The target is RNA polymerase subunit sigma-70 from Actinomycetes, possibly a single domain of it, with the sequence: MSESLHDAAADDPAVGLRAVRALRDLADRLERLQVARARELGWSWQEIADALGISRQAAHQKHRNTTT

The starting design is a 94-residue minibinder: SELLKGLSPAEKKAYHKKEREEFIALIEKSLPILHEALAYFSKALARTERAVKNDPAENTPEGRKTIASLRIIVSKLSKAIKFFTKLAVELAAQ

Here is the predicted structure of the unmutated complex.
């Protein structure tokens, strides 16, 4: 067990970190696309926030500097 | 919305087309990275499960937590790969 866990963490943390960055980039772009679509369809910021699992204020602030 | 302020309908259409193309390109760049991680963590999970199966002393709370974490990582990577692969096809069809 500890061998396999230590091997995964010690062997190539770059693999995991690259995947984290790739997932973050993909998620950010998907969110921008879908929030813009939701607003086009008339969703309130509360509805968007509920779907994203964040507060209404966080959703609105996060997307006020991007295309909405 | 400030990026689209003052744009004609044709300019808005071009902007959205460019955004779709950039997202497709991001997906294509990202998928190999995610596949590499999936293969890496799938191998780590298989090795860890074998170690616990073959040595009862390795069946510890820490070992079980590690296996559970690896299973989640492998599952989520696999699902993300499938989702974004399908999404790239859908975006290209627009």
């Amino acid at each position: 067990m500890s061998e396999s866990l230590h091997d995964a963490a010690a062997d190539d943390p770059a693999v995991g970190l690259r995947a984290v960055r790739a997932l973050r980039d993909l998620a950010d772009r998907l969110e921008r696309l879908q929030v813009a679509r939701a607003r086009e369809l008339g969703w309130s910021w509360q509805e968007i926030a509920d779907a994203l699992g964040i507060s209404r204020q966080a959703a609105h602030q996060k997307h006020r500097n991007t295309t909405t | 919305s400030e990026l689209l302020k003052g744009l004609s309908p044709a300019e808005k259409k071009a902007y959205h087309k460019k955004e779709r193309e950039e997202f497709i390109a991001l997906i294509e760049k990202s998928l190999p990275i995610l596949h590499e991680a999936l293969a890496y963590f799938s191998k780590a999970l298989a090795r860890t499960e074998r170690a616990v199966k073959n040595d009862p002393a390795e069946n510890t709370p820490e070992g079980r937590k590690t296996i559970a974490s690896l299973r989640i990582i492998v599952s989520k990577l696999s699902k993300a790969i499938k989702f974004f692969t399908k999404l790239a096809v859908e975006l290209a069809a627009q």

The site runs from the target's N-terminus along a largely helical surface. It includes the small residues A8, A9, G16, A19 and A22 and the leucines L23, L26, L30 and L33, bordered by charged groups such as D12, R18, D25 and R29. The binder meets it mainly with its first helix, assisted by a loop and a second helix. All structures and binding outcomes described here are computed, and none is measured. Each trial alters the template, meaning the best design so far, which is at first the starting design.

## Trial 1: L34->H

Here L34->H is examined, and predicted binding is greatly diminished. In the template, this first-helix leucine rests against target A19 and L23. The variant has no reliably modelled binding arrangement, but a polar imidazole is plausibly a poor match for such a nonpolar patch.

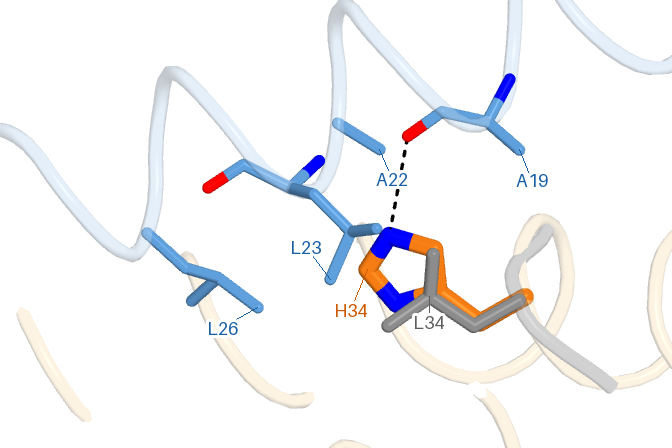
L34->H beside target A19, A22, L23 and L26, with the old side chain gray, the new one orange and target residues blue. Only one of the repeated predictions is pictured each time, with dashes for its possible hydrogen bonds; the text goes by what most predictions agree on, which may be fewer bonds.

## Trial 2: Y15->F, E22->Q, F84->H

Following Y15->F, E22->Q and F84->H, the target is expected to be bound far worse than by the template. Binder Y15 has no stable contact, E22 forms a salt bridge with target R29, and F84, on the second helix, covers target L26 and L30. Removing the charge or making the ring polar could each be costly, but the variant's placement is too uncertain to say more.

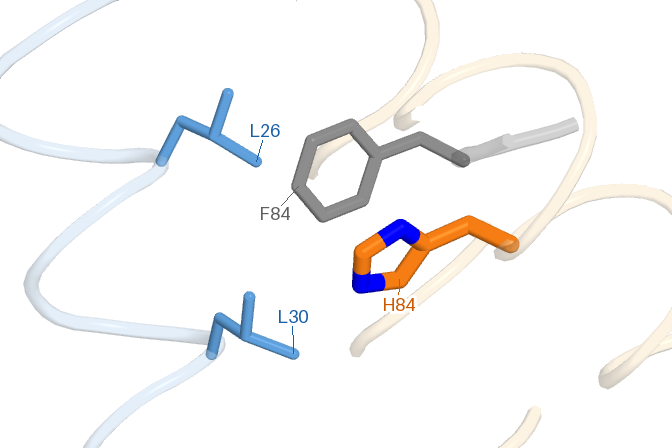
F84->H with target L26 and L30.

## Trial 3: T48->Q, E58->K, F84->V

For the variant with T48->Q, E58->K and F84->V, we would expect weaker binding than the template's. Binder position 48 loses its faint contact with target S4, and loop position 58 loosens its hold on target M1. Valine, much shorter than phenylalanine, only grazes target L26 and no longer reaches L30. Binder E19 also loses its backbone hydrogen bond to target R29. Thinner packing is a likely cause, although no single change can be blamed.

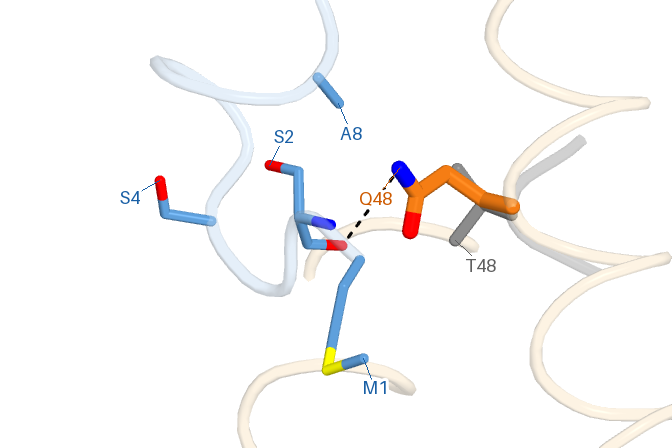
T48->Q with target M1, S2, S4 and A8.

## Trial 4: R20->Y

With R20->Y, binding is expected to increase relative to the template. The first-helix arginine has no lasting contact, whereas tyrosine lies against target L33. Covering this leucine with an aromatic ring appears to outweigh the loss of the backbone hydrogen bond from binder E19 to target R29. The variant becomes the template.

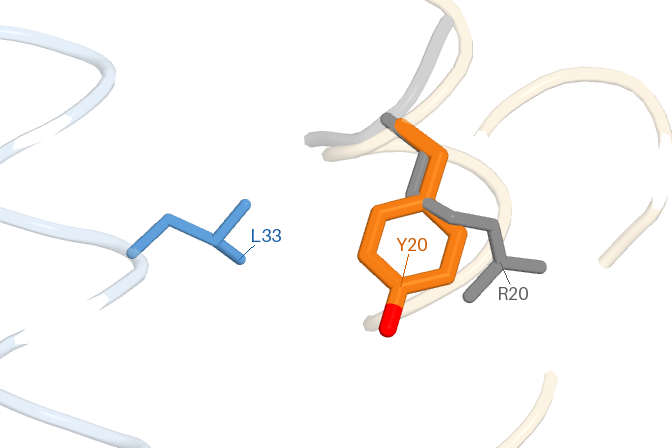
R20->Y with target L33.

## Trial 5: S1->Y, I33->R, E36->W

Here S1->Y, I33->R and E36->W are examined together, and predicted binding falls sharply. The binder's terminal residue, formerly brushing the target's tail, now contacts target A36, T67 and T68 and hydrogen-bonds to E40. In the first helix, however, R33 largely loses isoleucine's packing against target R18 and A22, and W36 trades a salt bridge with target R18 for contact with V15. Replacing an acid and adding a base beside that arginine may cost more than the terminus gains.

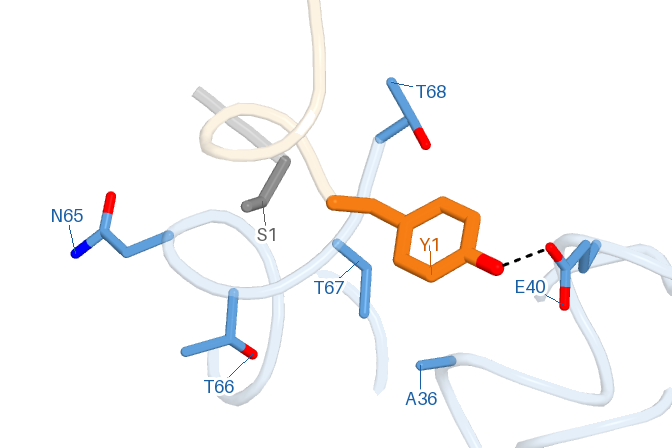
S1->Y with target A36, E40 and N65 to T68.

## Trial 6: S30->K, F41->Y, E58->L

Following S30->K, F41->Y and E58->L, the target is predicted to be bound better than by the template. Serine touches only target L26, while lysine lays its long chain across target A22, D25 and L26 and forms a salt bridge with D25. Y41 keeps the ring against target G16, whose lack of a side chain leaves room, and adds a hydrogen bond to its backbone. Binder position 58, unengaged in this template, now meets target S4.

Elsewhere, binder R47 settles against target A8, and binder T48 and E62 hydrogen-bond to the backbone of target A9 and M1, respectively. Binder L26 loses contact with target D25, as does binder F84 with target L30. The credit cannot be divided, and all three changes enter the template.

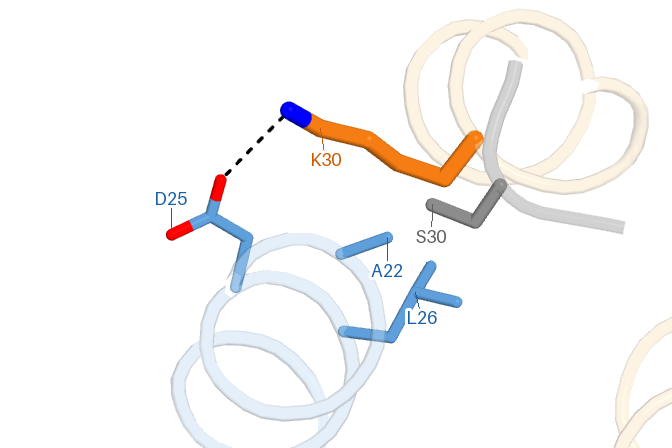
S30->K with target A22, D25 and L26.

## Trial 7: Y40->H

For the Y40->H variant, we would expect binding on par with the template's. This first-helix tyrosine lies on target D12 and V15 and hydrogen-bonds to the backbone of A10 and D12. Histidine keeps all but the A10 bond and also touches target D11. Binder Y41 and R47 gain hydrogen bonds to this loop, while binder E62 loses one to target S2. Either polar ring seems adequate, and the template keeps Y40.

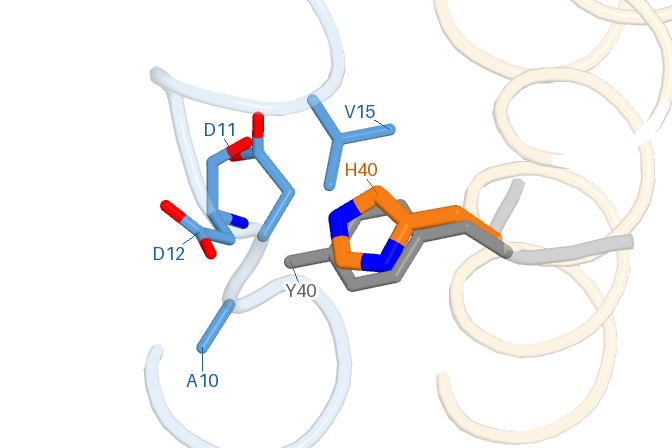
Y40->H with target A10, D11, D12 and V15.

## Trial 8: L4->I, E19->D, L34->F

Once L4->I, E19->D and L34->F are introduced, binding is expected to decrease steeply. Binder position 4 still only skims target E40. D19 exchanges contact with target L33 for a salt bridge and backbone hydrogen bond to R29. F34 leaves target A19 and lies against A22, L23 and L26. The ring may be too bulky for leucine's niche, though the contacts alone do not explain so large a loss.

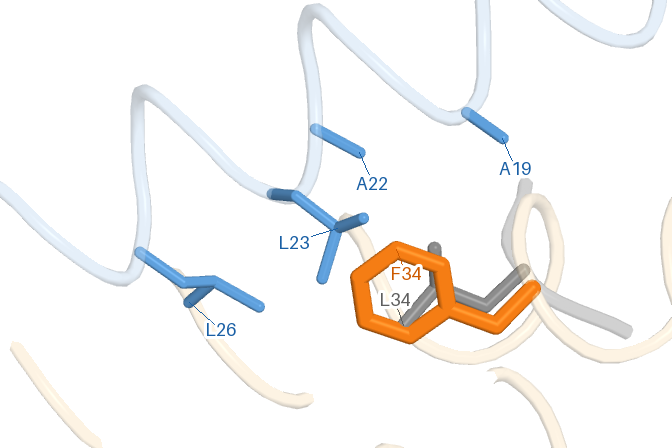
L34->F with target A19, A22, L23 and L26.

## Trial 9: Y15->F

Here Y15->F is examined alone, and predicted binding is essentially unaffected. Removing the hydroxyl ends only a marginal contact with target T67. This suggests that the loss in trial 2 comes from the other changes, although the template has since altered. The change is not adopted.

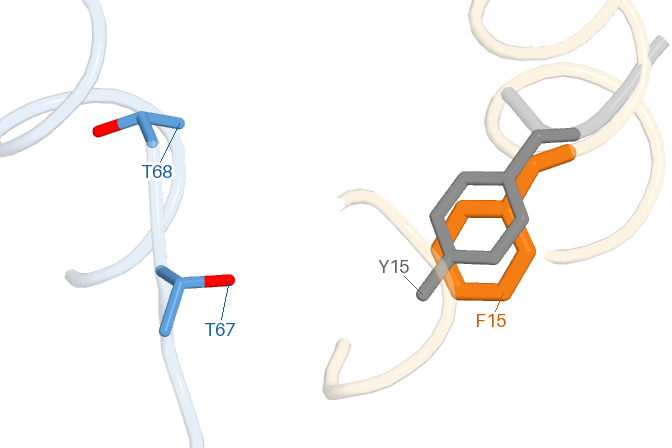
Y15->F with target T67 and T68.

## Trial 10: Y41->T, R47->Y, F84->M

Following Y41->T, R47->Y and F84->M, modelled binding is much poorer than the template's. These changes remove the ring and hydroxyl that reach target G16, the arginine that hydrogen-bonds to the backbone of target A8, and the ring on target L26. No dependable arrangement of the complex emerges, perhaps because widely separated supports are disturbed at once.

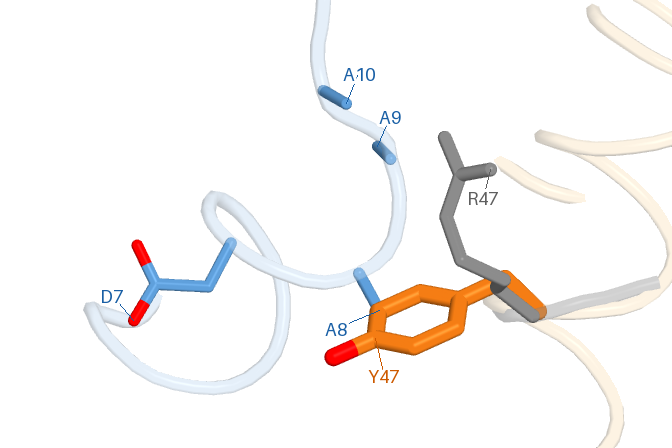
R47->Y, laid onto the template's pose, with target D7, A8, A9 and A10.

## Trial 11: F23->M

For the F23->M variant, we would expect binding to match the template's. Methionine lies against target R29 and L30 just as phenylalanine does. This first-helix position therefore seems to need nonpolar bulk without requiring a ring. The template retains F23.

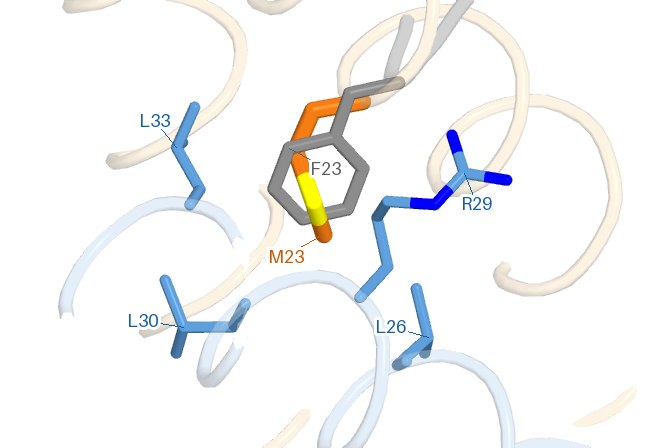
F23->M with target L26, R29, L30 and L33.

## Trial 12: L26->S

With L26->S in the binder's first helix, binding is expected to decrease relative to the template. The leucine packs against target L26 and R29. Serine still touches target R29 and hydrogen-bonds to it and to D25, but gives up target L26, while binder L58 leaves target S4. Polar bonds, for which water competes, apparently do not repay the lost nonpolar contact.

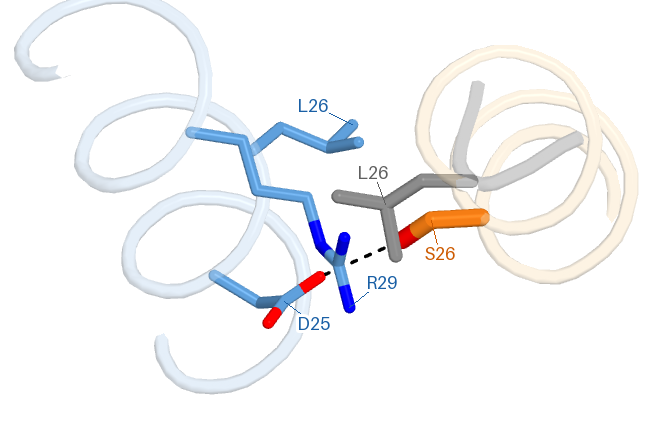
Binder L26->S with target D25, L26 and R29.

## Trial 13: L4->M, Y41->L, G63->S

Here L4->M, Y41->L and G63->S are examined, and predicted binding is severely diminished. M4 loses a slight contact with target E40, and second-helix position 63 remains at the fringe of target L5. L41 loses both the packing and the hydrogen bond at target G16. Binder L34 gains target A22, but binder L58 and E62 lose their links to target S4 and S2. Position 41 is the likeliest cause, in keeping with trial 10, though neither trial isolates it.

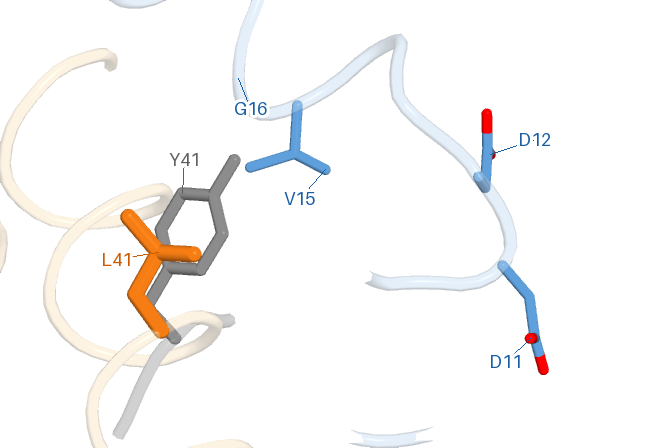
Y41->L with target D11, D12, V15 and G16.

## Trial 14: H16->I

Following H16->I, the target should be bound about as well as by the template, according to the prediction. The histidine only brushes target E40, and isoleucine finds no stable partner. This first-helix position appears peripheral, and H16 stays.

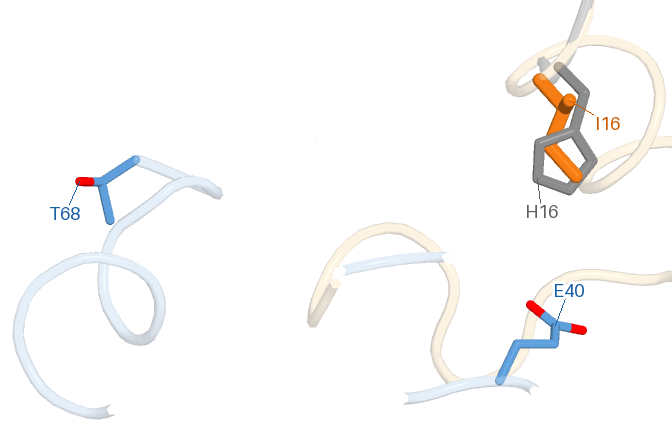
H16->I with target E40 and T68.

## Trial 15: E19->Y, Y40->I, A51->I

For the variant with E19->Y, Y40->I and A51->I, we would expect weaker binding than the template's. Y19 keeps target L33 and adds packing and hydrogen bonds at R29, while I51 reaches target L5 and fits more closely against A8. I40 retains only target V15, since an aliphatic side chain cannot hydrogen-bond to the loop. Binder Y41 and F84 gain target D11 and L30, respectively, but binder T48, L58 and E62 lose contacts with the target's N-terminal stretch. Those losses and the missing polar ring may outweigh the gains.

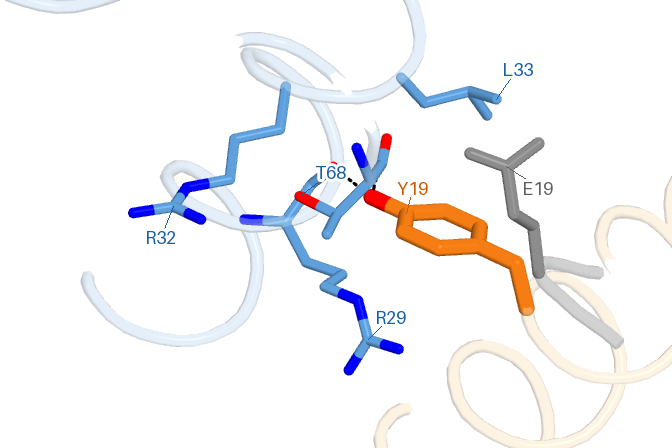
E19->Y with target R29, R32, L33 and T68.

## Trial 16: L34->I

With L34->I, binding is expected to stay level with the template. Isoleucine holds target L23 and exchanges A19 for A22, while binder E62 loses its bond to target S2. Set beside histidine and phenylalanine, this suggests a preference for an aliphatic side chain of leucine's size. The template keeps L34.

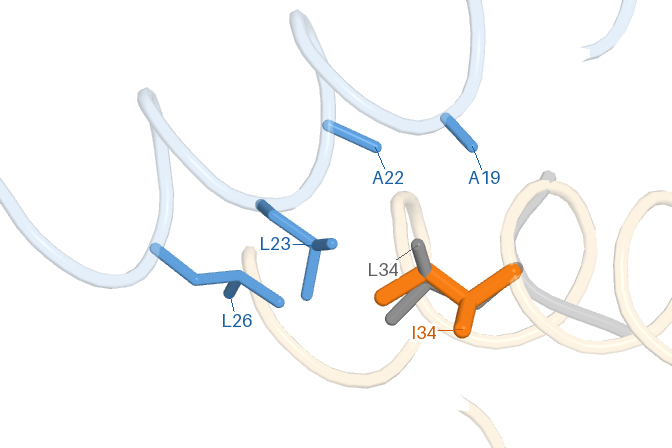
L34->I with target A19, A22, L23 and L26.

## Trial 17: L34->M, R47->F, T66->I

Here L34->M, R47->F and T66->I are examined, and predicted binding is diminished. Unbranched M34 keeps target L23 but loses A19. F47 still touches target A8 but cannot hydrogen-bond to its backbone. On the second helix, position 66 shifts from target M1 to L5 and H6. Binder T48, L58 and E62 again lose contacts, so loosening around the target's N-terminus may contribute.

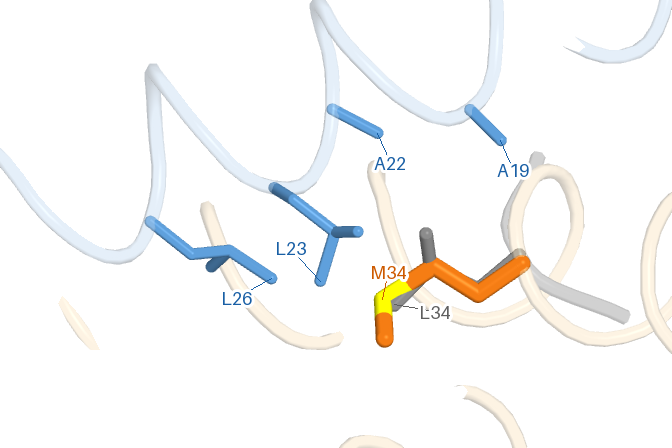
L34->M with target A19, A22, L23 and L26.

## Trial 18: L4->Y, I33->Y, V52->I

Following L4->Y, I33->Y and V52->I, predicted binding is about equal to the template's. Y4 turns a faint contact with target E40 into a hydrogen bond and meets target T67 and T68, while binder S1 forms backbone bonds with that tail. Y33 preserves the packing on target R18 and A22, and I52 sits more firmly on target L5. Binder K30, however, comes close to the like-charged target R21. Repulsion may offset the gains, or the added contacts may be worth little. The template is unchanged.

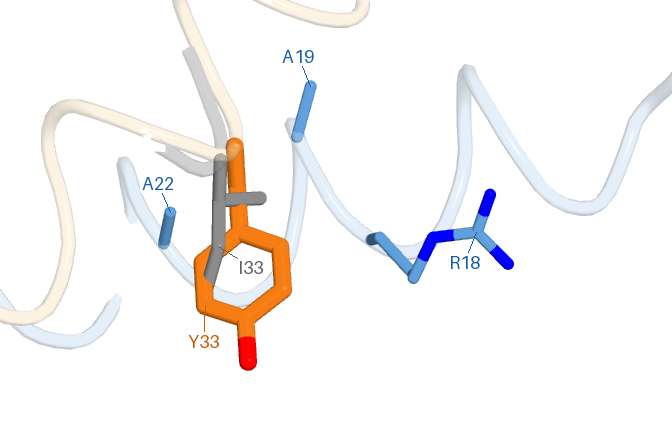
I33->Y with target R18, A19 and A22.

## Trial 19: Y15->A, L26->V, T66->F

For the variant with Y15->A, L26->V and T66->F, we would expect binding to be weaker than the template's. A15 loses a marginal contact with target T67. The shorter V26 leaves target R29 and scarcely reaches target L26, echoing the packing lost with serine. F66 keeps target M1 and adds A9, and binder Y40 gains a bond to the backbone of target D11, yet binder T48, L58 and E62 lose contacts once more. Either the shorter side chain at 26 or the larger one at 66 could be responsible.

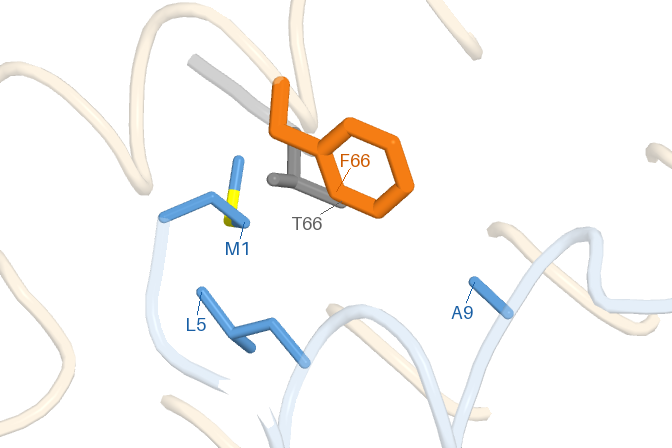
T66->F with target M1, L5 and A9.

## The final design and what the target favors

The best design is that of trial 6, carrying R20->Y, S30->K, F41->Y and E58->L. It is predicted to bind far better than the starting design, with a confidently modelled interface.

Its sequence is: SELLKGLSPAEKKAYHKKEYEEFIALIEKKLPILHEALAYYSKALARTERAVKNDPALNTPEGRKTIASLRIIVSKLSKAIKFFTKLAVELAAQ

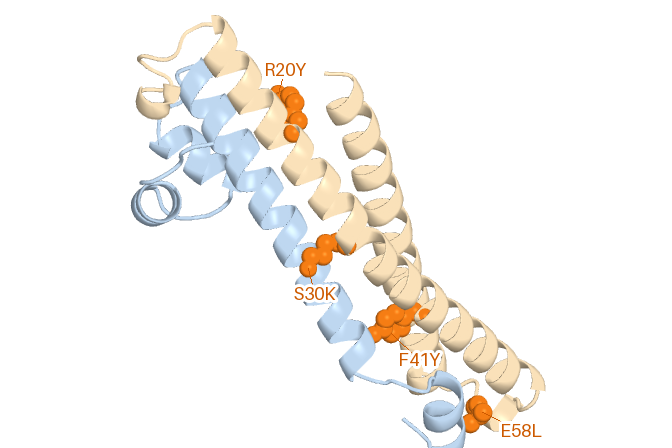
The whole final complex, with the target pale blue, the binder pale orange and side chains that differ from the start as orange spheres.

The predictions favor nonpolar coverage of the target's leucines by the binder's first helix: tyrosine at 20, phenylalanine or methionine at 23, leucine at 26, and leucine or isoleucine at 34. Isoleucine at 33, or apparently tyrosine, covers target R18 and A22. Second-helix F83 and F84 complete the surface, and every variant replacing F84 fares worse, though always alongside other changes.

Around this core, the predictions favor complementary charges, with binder K30 facing target D25 and binder E36 facing target R18. Where the target exposes its backbone, they favor side chains that can hydrogen-bond to it: tyrosine or histidine at binder position 40, tyrosine at 41, and R47, T48 and E62, with L58 packed nearby. Most of these preferences rest on combined changes.

The clearest things to avoid are histidine at binder position 34 and serine at 26. Combined trials also argue against a large ring at 34, purely aliphatic residues at 40 or 41, and added positive charge beside target R18. Small alterations at binder positions 15 and 16 make little difference, and extra contacts with the target's tail bring no evident gain in predicted binding.